# Designing a minibinder against an Acidaminobacter thiamine-binding domain protein

Target sequence: MSSMGKAAGLVGAQVIFTPVQTSDVEAAVESALKVIHEFPLSIETNAMATLIRGDLETILDMVSALYKAMDSQGVFTLDIRLSNTCGI

Starting binder sequence: SDFARRMRRIRQRLRARGGRDARDLIQEMLDAANEFLPDEPEILRELKEAYREALSRARSARSDRDRYLEALRLFTSVYIAMRIVRRRREAQ

The two are predicted to dock like this:
Amino acid sequence: MSSMGKAAGLVGAQVIFTPVQTSDVEAAVESALKVIHEFPLSIETNAMATLIRGDLETILDMVSALYKAMDSQGVFTLDIRLSNTCGI
Amino acid sequence: SDFARRMRRIRQRLRARGGRDARDLIQEMLDAANEFLPDEPEILRELKEAYREALSRARSARSDRDRYLEALRLFTSVYIAMRIVRRRREAQ
């Protein structure tokens, strides 16, 4: 266990969803955000990314659901960074 | 709005040119954000960080496709910034 303030069991994630080949970027972004917000996670969206904190298994379930939901709608890239540095 | 029209023109050029103009279009997106978001220093700071990452990735990319994808990422960031500003205005 780190003595530098690492929060036990709390996972951070940065999520960047980028629609590709869509004429309606706003609709794609809103659909993606709606899926993310269905999960019991701490969620903050800024211009760089959607910042998420919570349980690892819940985050992974969210990523799976997000990918599947958006895969049925179009082409995208999805960037995910997971970390255990929330307490530092 | 004039900002929305400028962003549509940038997207049209991205579609037409692929990654060939990506670095120039990344700069144009930052210029547009500086012009239209001066009252939002926190959001503008976030966009400048996104711009620096997009430019760095575009400079190191080895294909026009990858440069195109980096420009699209920044385009999406600008759209999210517009969304945040719009929601703040509606809450006032």

The target is a thiamine-binding protein domain-containing protein from Acidaminobacter, possibly just one domain of it. The site takes in a strand and loop running from I16 to S23, a helix bearing V25, E26, V29, E30 and L33, the stretch from T45 to A49, and a strand bearing T77 and D79. The 92-residue binder meets it mainly through helix 4, with contributions from helices 1 and 3.

All structures and binding effects described here are computed, not measured. Each mutant is made from the best design so far and compared with it. Substitutions always refer to the binder.

## 1. L47Q and L69M

Problem: Binder L47, in helix 3, rests against target A47, and L69, in helix 4, against target V20. What follows from L47Q and L69M?

Solution: The mutant is predicted to bind worse. It has no reliable modelled position on the target, so its contacts are unknown. Polar glutamine may suit A47 less than leucine does, but either substitution could be responsible.

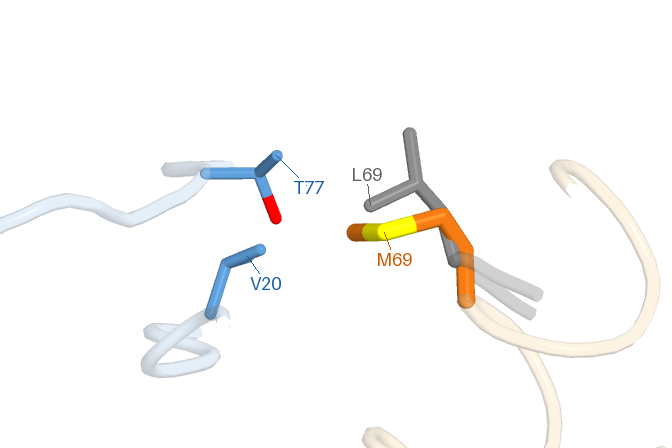
L69M near target V20 and T77, with the old side chain in gray, the new one in orange and target residues in blue. These views use one predicted model apiece and draw its polar contacts as dashes; a bond that most other predictions lack is treated as absent in the text.

## 2. R11Q and A50I

Problem: Binder R11, in helix 1, hydrogen-bonds to the backbone of target T22, while A50, in helix 3, grazes target M48. How does a mutant with R11Q and A50I fare?

Solution: It comes out behind in the prediction. Q11 keeps the hydrogen bond. I50 presses against target A47 and M48, but binder E49 loses its contact with M48. Crowding is plausible, though the lost arginine may also matter.

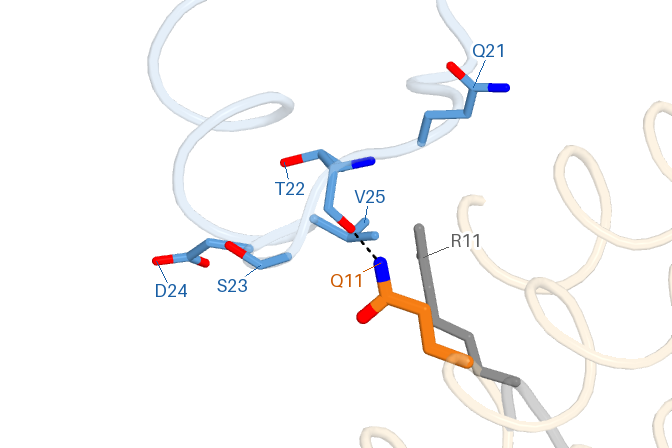
R11Q beside the target segment from Q21 to V25.

## 3. R73E and S77D

Problem: In helix 4, binder R73 lies against target I16 and forms a salt bridge with target D79. Binder S77 hydrogen-bonds to the backbone of target A47. What do R73E and S77D do?

Solution: This mutant is expected to be a much weaker binder, and its placement is uncertain. E73 would probably repel D79, and D77 would bring a charge into a close backbone contact.

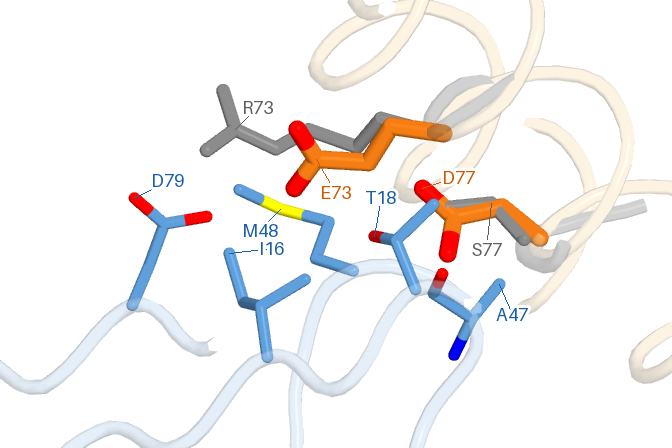
R73E and S77D laid onto the earlier design's pose, with target I16, T18, A47, M48 and D79.

## 4. R73K and F75K

Problem: Binder R73 contacts target I16 and D79, and F75, also in helix 4, covers target V25. What is the effect of R73K with F75K?

Solution: The pair is predicted to be strongly deleterious, and no dependable complex emerges. Lysine preserves the charge at 73, so the likelier cause is a charged group replacing the ring against nonpolar V25. This mutant cannot separate the two.

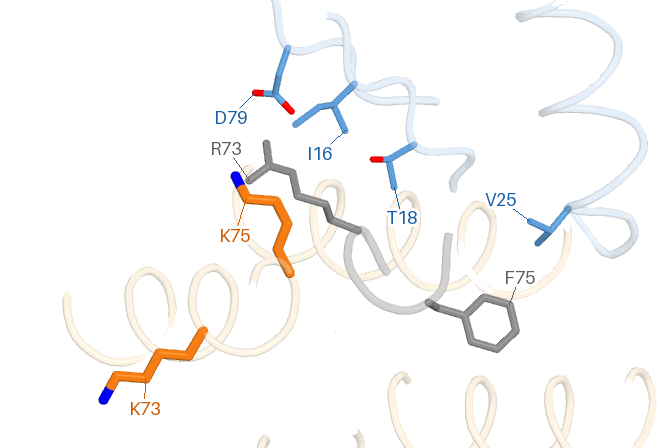
R73K and F75K laid onto the earlier design's pose, with target I16, T18, V25 and D79.

## 5. S77F

Problem: The small binder residue S77 hydrogen-bonds to the backbone of target A47. How does S77F compare?

Solution: The mutant is predicted to bind worse, with its position on the target unresolved. Phenylalanine has no hydroxyl to offer and is probably too large for the space.

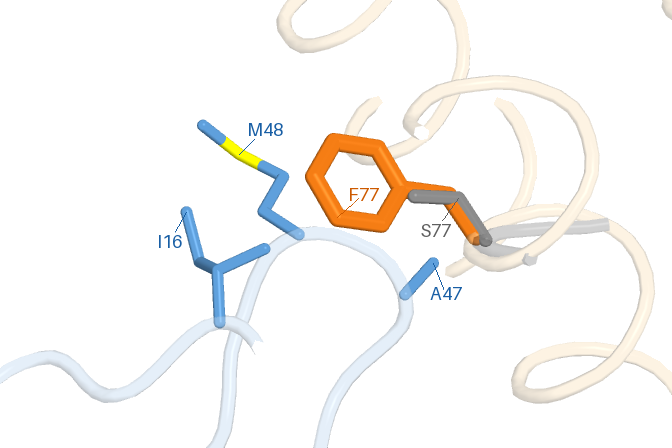
S77F near target I16, A47 and M48.

## 6. I80R and R83I

Problem: In helix 4, binder I80 touches target V29. Binder R83 lies along target E30 and L33 and forms a salt bridge with E30. What happens with I80R and R83I?

Solution: The mutant comes out ahead in the prediction and becomes the best design so far. R80 reaches target T45 and A47 and hydrogen-bonds to the backbones of A47 and M48. I83 gives up the salt bridge and nestles against target E26, V29 and E30. Binder T76 also gains target T18, and binder I84 gains target T45.

The substitutions seem complementary: arginine supplies hydrogen-bond donors to the target backbone, while isoleucine takes over covering V29. Neither can be credited alone.

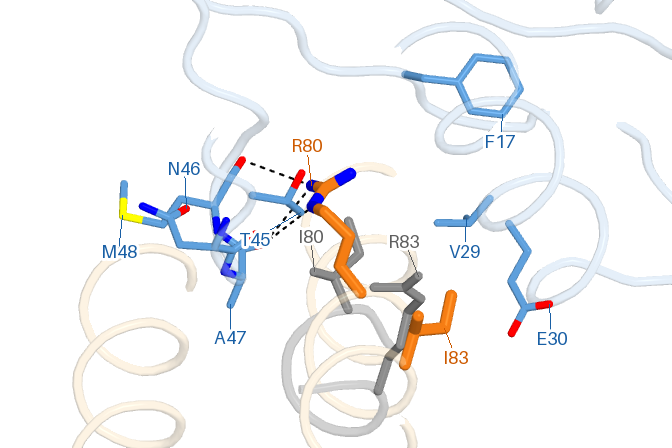
I80R and R83I among target F17, V29, E30 and T45 to M48.

## 7. S77M

Problem: Binder S77 still bonds to the backbone of target A47, now alongside R80. What does flexible methionine do there, in S77M?

Solution: The mutant is expected to be a far weaker binder. M77 touches target A47 and M48 but loses the hydrogen bond. Binder A50 gains contact with M48 while E49 loses it, and R80 loses both target T45 and its bond to M48. The longer side chain appears to disturb its neighbours.

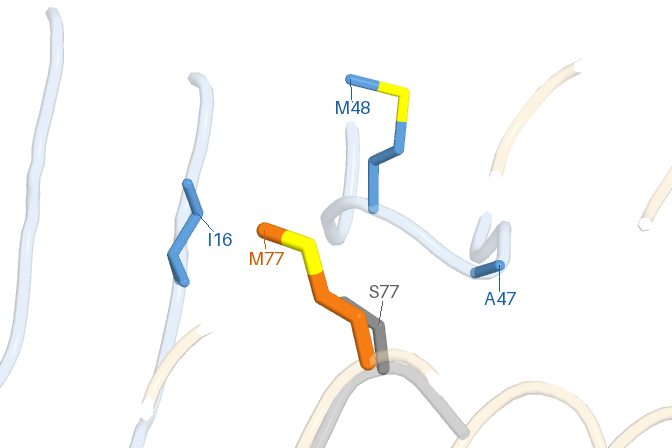
S77M with target I16, A47 and M48.

## 8. S77P

Problem: S77P places a compact ring in helix 4, where serine bonds to target A47. What is the result?

Solution: This substitution is predicted to be highly deleterious. P77 only brushes A47, and binder F75 loses target V25. New contacts elsewhere, including a salt bridge from binder R57 to target D79, do not compensate. Proline lacks the hydroxyl and probably distorts the helix too.

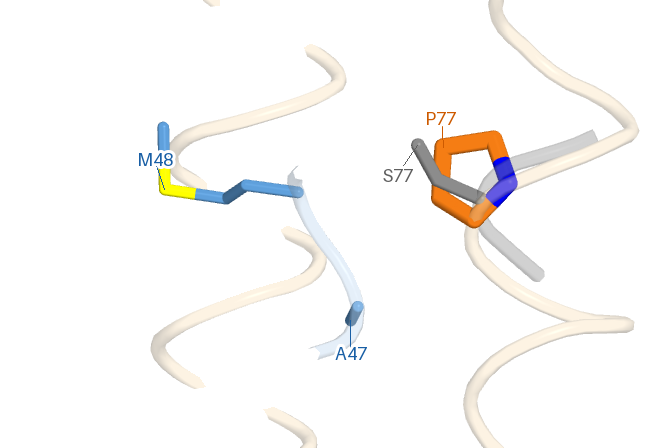
S77P beside target A47 and M48.

## 9. Y79M

Problem: Binder Y79, in helix 4, sits against target V25 and E26. How does Y79M change matters?

Solution: The mutant is predicted to bind better, and M79 is carried forward. Methionine keeps the V25 contact and here loses the one with E26. A flexible nonpolar chain may fit the valine more comfortably, but the contacts alone do not explain the gain.

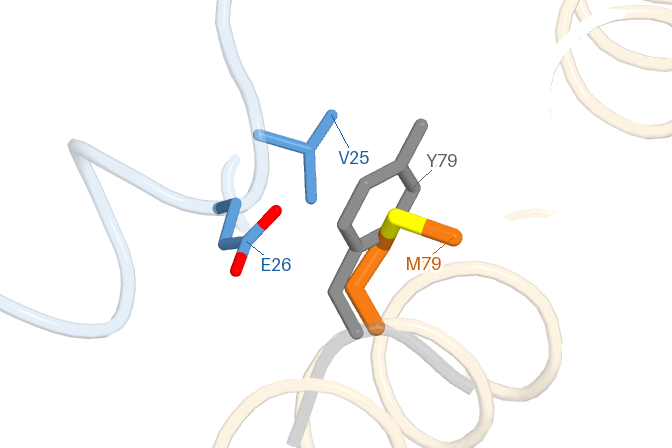
Y79M against target V25 and E26.

## 10. R73K and R87E

Problem: Binder R73 meets target I16 and D79. R87, late in helix 4, now only skims target E30. What comes of R73K with R87E?

Solution: The pair is predicted to be neutral, and the best design so far is unchanged. K73 keeps the salt bridge to D79 and touches target T18 instead of I16. E87 makes no lasting contact. A positive charge seems sufficient at 73, which points to F75K as the main problem in mutant 4.

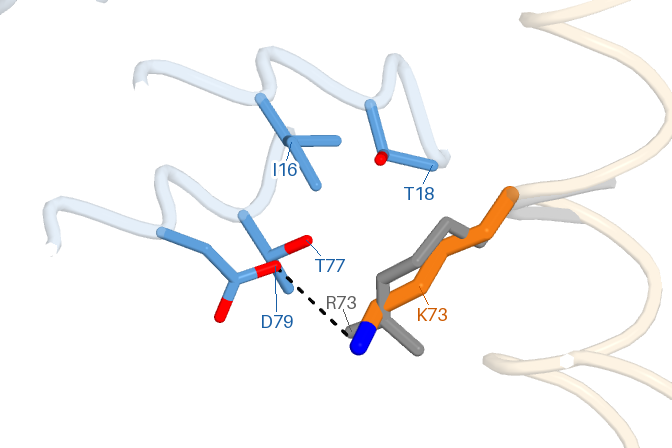
R73K with target I16, T18, T77 and D79.

## 11. S77V and R80Q

Problem: Binder S77 bonds to the backbone of target A47. Binder R80 now bonds to the backbones of target F17, A47 and M48 and lies against T45 and A47. How do S77V and R80Q fare?

Solution: They come out far behind in the prediction. V77 touches target M48 and Q80 touches target V29, but the hydrogen bonds from both positions vanish. Valine cannot donate one from its side chain, and glutamine probably lacks arginine's reach.

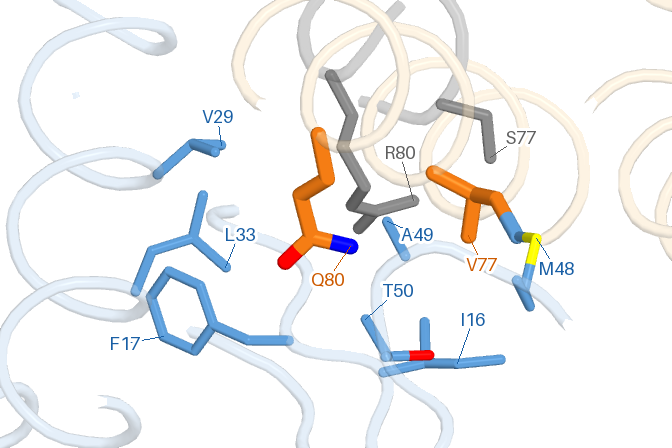
S77V and R80Q with target I16, F17, V29, L33, M48 and A49.

## 12. L69S and R86N

Problem: Binder L69 now lightly touches target V20 and T77. R86, in helix 4, forms salt bridges with target E26 and E30. What do L69S and R86N do?

Solution: The mutant is predicted to bind much worse. S69 no longer holds any contact, and N86 merely grazes E26. Binder R73 also loses target I16, and R80 no longer rests against target A47. Removing a positive charge from this acidic patch is a likely cause, though the smaller residue at 69 may contribute.

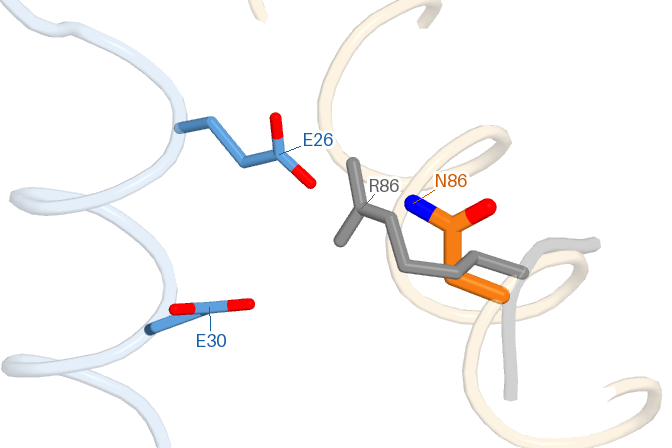
R86N opposite target E26 and E30.

## 13. E53Q and L72F

Problem: Binder E53, in helix 3, brushes target M48, and L72, in helix 4, leans on target V20. What is predicted for E53Q with L72F?

Solution: This mutant is expected to be a weaker binder. Q53 brushes M48 as before, while F72 makes only glancing contact with target T18 through Q21. The bulky ring may sit poorly against this loop, although the charge change at 53 is not ruled out.

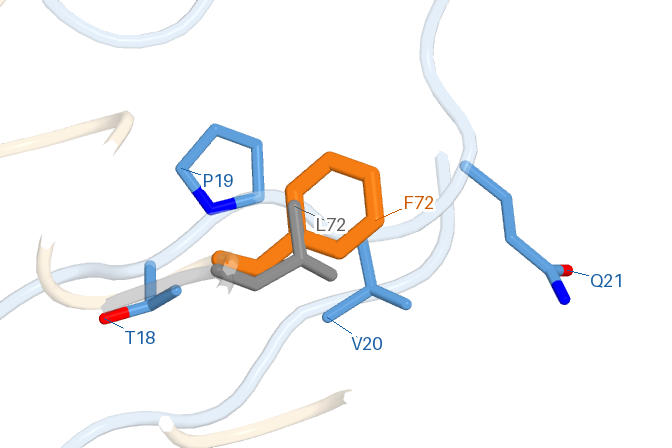
L72F beside target T18, P19, V20 and Q21.

## 14. R73N

Problem: Binder R73 rests on target I16 and pairs with target D79. What happens with short, uncharged asparagine, in R73N?

Solution: The substitution is predicted to be deleterious. N73 hydrogen-bonds to target T18, and binder M79 gains target E26, but the salt bridge and the I16 contact are gone. Since lysine is tolerated without touching I16, the charge pair is probably what counts.

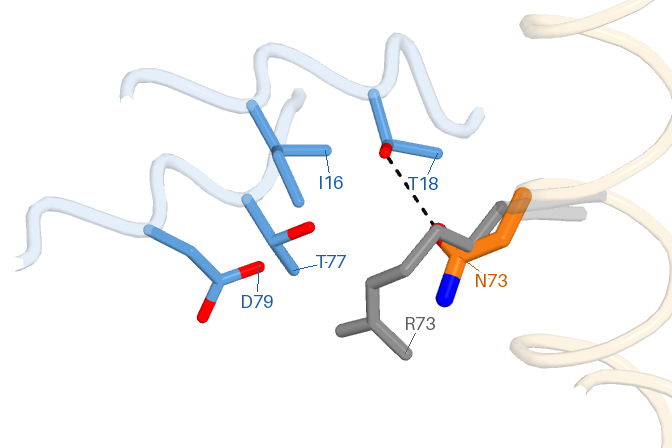
R73N with target I16, T18, T77 and D79.

## 15. E46Q

Problem: Binder E46, in helix 3, lies against target N46 and hydrogen-bonds to the backbone of target A47. What does E46Q change?

Solution: Predicted binding is about the same, and the substitution is not kept. Q46 preserves both interactions and also rests against A47. Shape and hydrogen bonding seem to matter more here than charge.

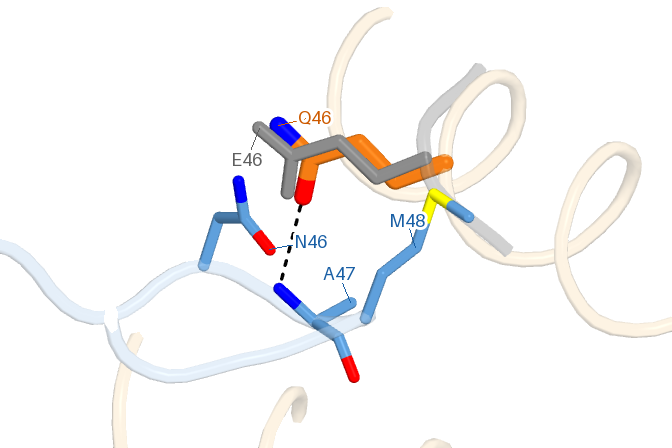
E46Q next to target N46, A47 and M48.

## 16. A4R

Problem: Binder A4, early in helix 1, has no persistent contact with the target. What is the effect of A4R?

Solution: The mutant is expected to be a stronger binder and becomes the best design so far. R4 forms a salt bridge with target E26. Its long, positive side chain probably helps by reaching an acidic residue that alanine cannot.

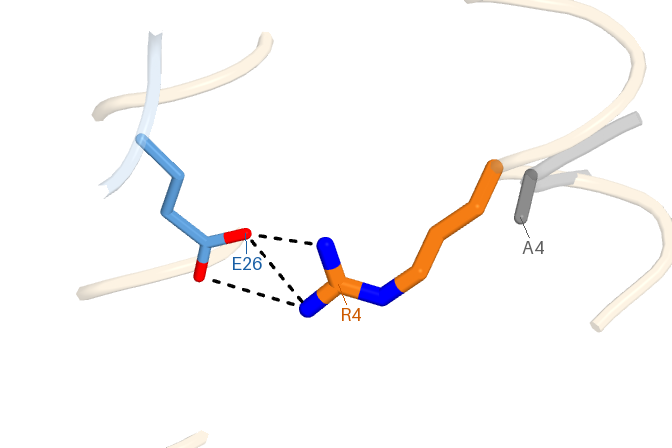
A4R and target E26.

## 17. E46Q and A50L

Problem: Binder E46 contacts target N46 and the A47 backbone, while binder A50 just reaches target M48. How does E46Q fare together with A50L?

Solution: The prediction puts this mutant far behind. Q46 keeps its hydrogen bond but loses N46. L50 pushes against target A47 and M48, and binder R73 shifts from target I16 to T18. E46Q alone is neutral in mutant 15, so A50L is the likely cause. As with isoleucine, added bulk at 50 seems to crowd the interface.

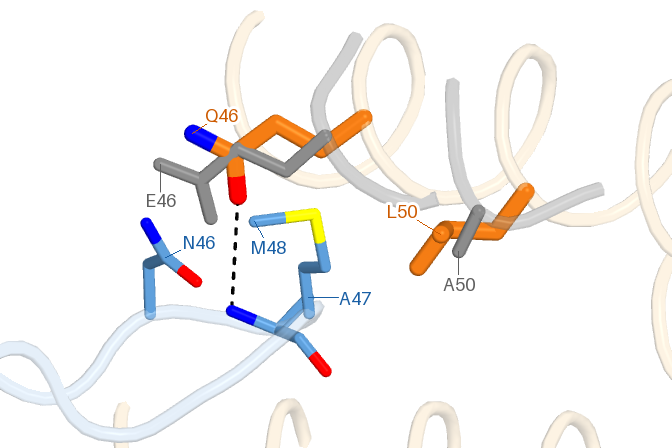
E46Q and A50L around target N46, A47 and M48.

## 18. R15N, L72N and M82Y

Problem: Binder R15, in helix 1, makes no regular target contact. In helix 4, L72 leans on target V20 and M82 grazes target E26. What follows from R15N, L72N and M82Y?

Solution: Together they are predicted to be beneficial, and all three are carried forward. N15 rests against target Q21 and hydrogen-bonds to its backbone, N72 retains V20, and Y82 settles against E26. Binder R11 gains a bond to the backbone of target P19, Y68 gains target V20 and A50 gains target M48, while R73 loses target I16. A closer fit around the P19 to T22 loop may explain the gain, but no substitution is tested alone.

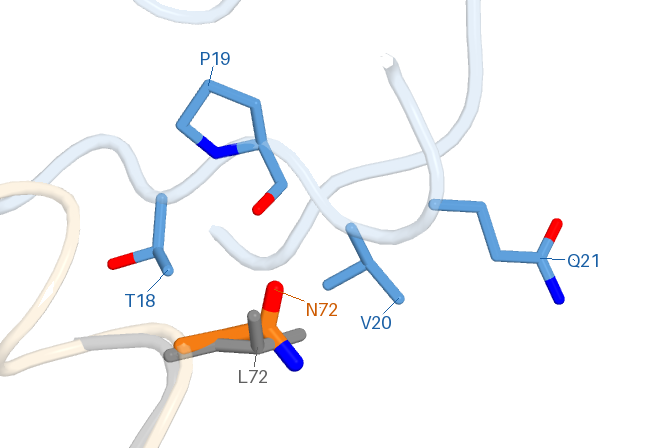
L72N beside target T18, P19, V20 and Q21.

## 19. R11S, A81V and R87Q

Problem: Binder R11 bonds to the backbones of target P19 and T22 and lies against V25. In helix 4, A81 skims target A47, and R87 skims target E30 and L33. What do R11S, A81V and R87Q do?

Solution: The mutant is predicted to bind far worse. S11 scarcely reaches T22, V81 presses on A47, and Q87 has no stable contact. Binder N72 gains a bond to the P19 backbone, but N15 and E46 lose their backbone bonds and L69 loses target V20. Serine is probably too short to hold the loop, and valine may add crowding at A47.

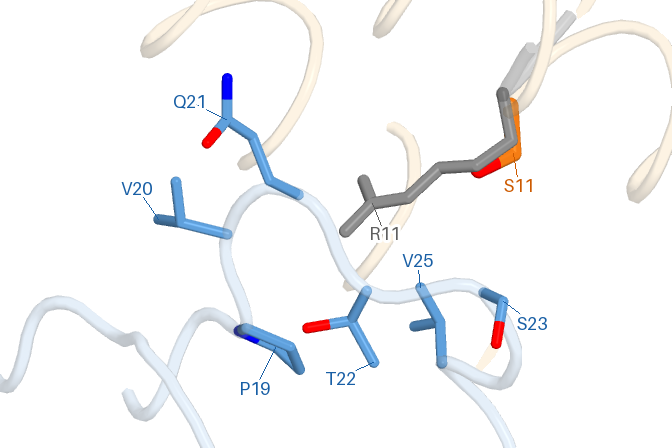
R11S with target P19, V20, Q21, T22, S23 and V25.

## The resulting design

The best design overall is mutant 18, which carries A4R, R15N, L72N, Y79M, I80R, M82Y and R83I. It is predicted to bind far better than the starting design, and its interface is modelled with confidence.

Final binder sequence: SDFRRRMRRIRQRLNARGGRDARDLIQEMLDAANEFLPDEPEILRELKEAYREALSRARSARSDRDRYLEANRLFTSVMRAYIIVRRRREAQ

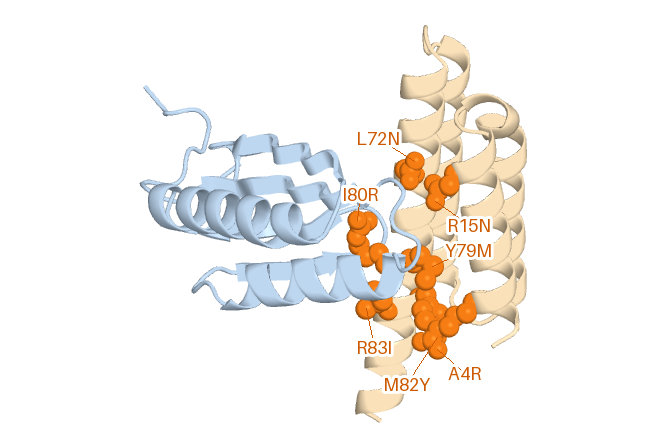
The final complex, with the target in pale blue, the binder in pale orange and side chains that differ from the start as orange spheres.

## What this target wants from a binder

The predictions favor hydrogen bonds to the target's backbone. Binder R80 reaches target F17, A47 and M48, while small, polar S77 bonds to A47, as does glutamate or glutamine at 46. Binder R11 and N15 hold the target's P19 to T22 loop.

They also favor positive side chains opposite the target's acids: arginine or lysine at binder position 73 for D79, arginine at 4 for E26, and arginine at 86 for E26 and E30. Nonpolar cover comes from binder F75 and M79 over target V25, I83 over V29, L47 over A47, and Y68 and L69 over V20. Several of these preferences rest on combined substitutions and are less certain.

The predictions argue against replacing binder S77, enlarging A50, removing the positive charge at 73 or 86, shortening R11 or R80, and placing a charge at 75. Around target A47 and M48 especially, added bulk makes new contacts yet goes with weaker predicted binding.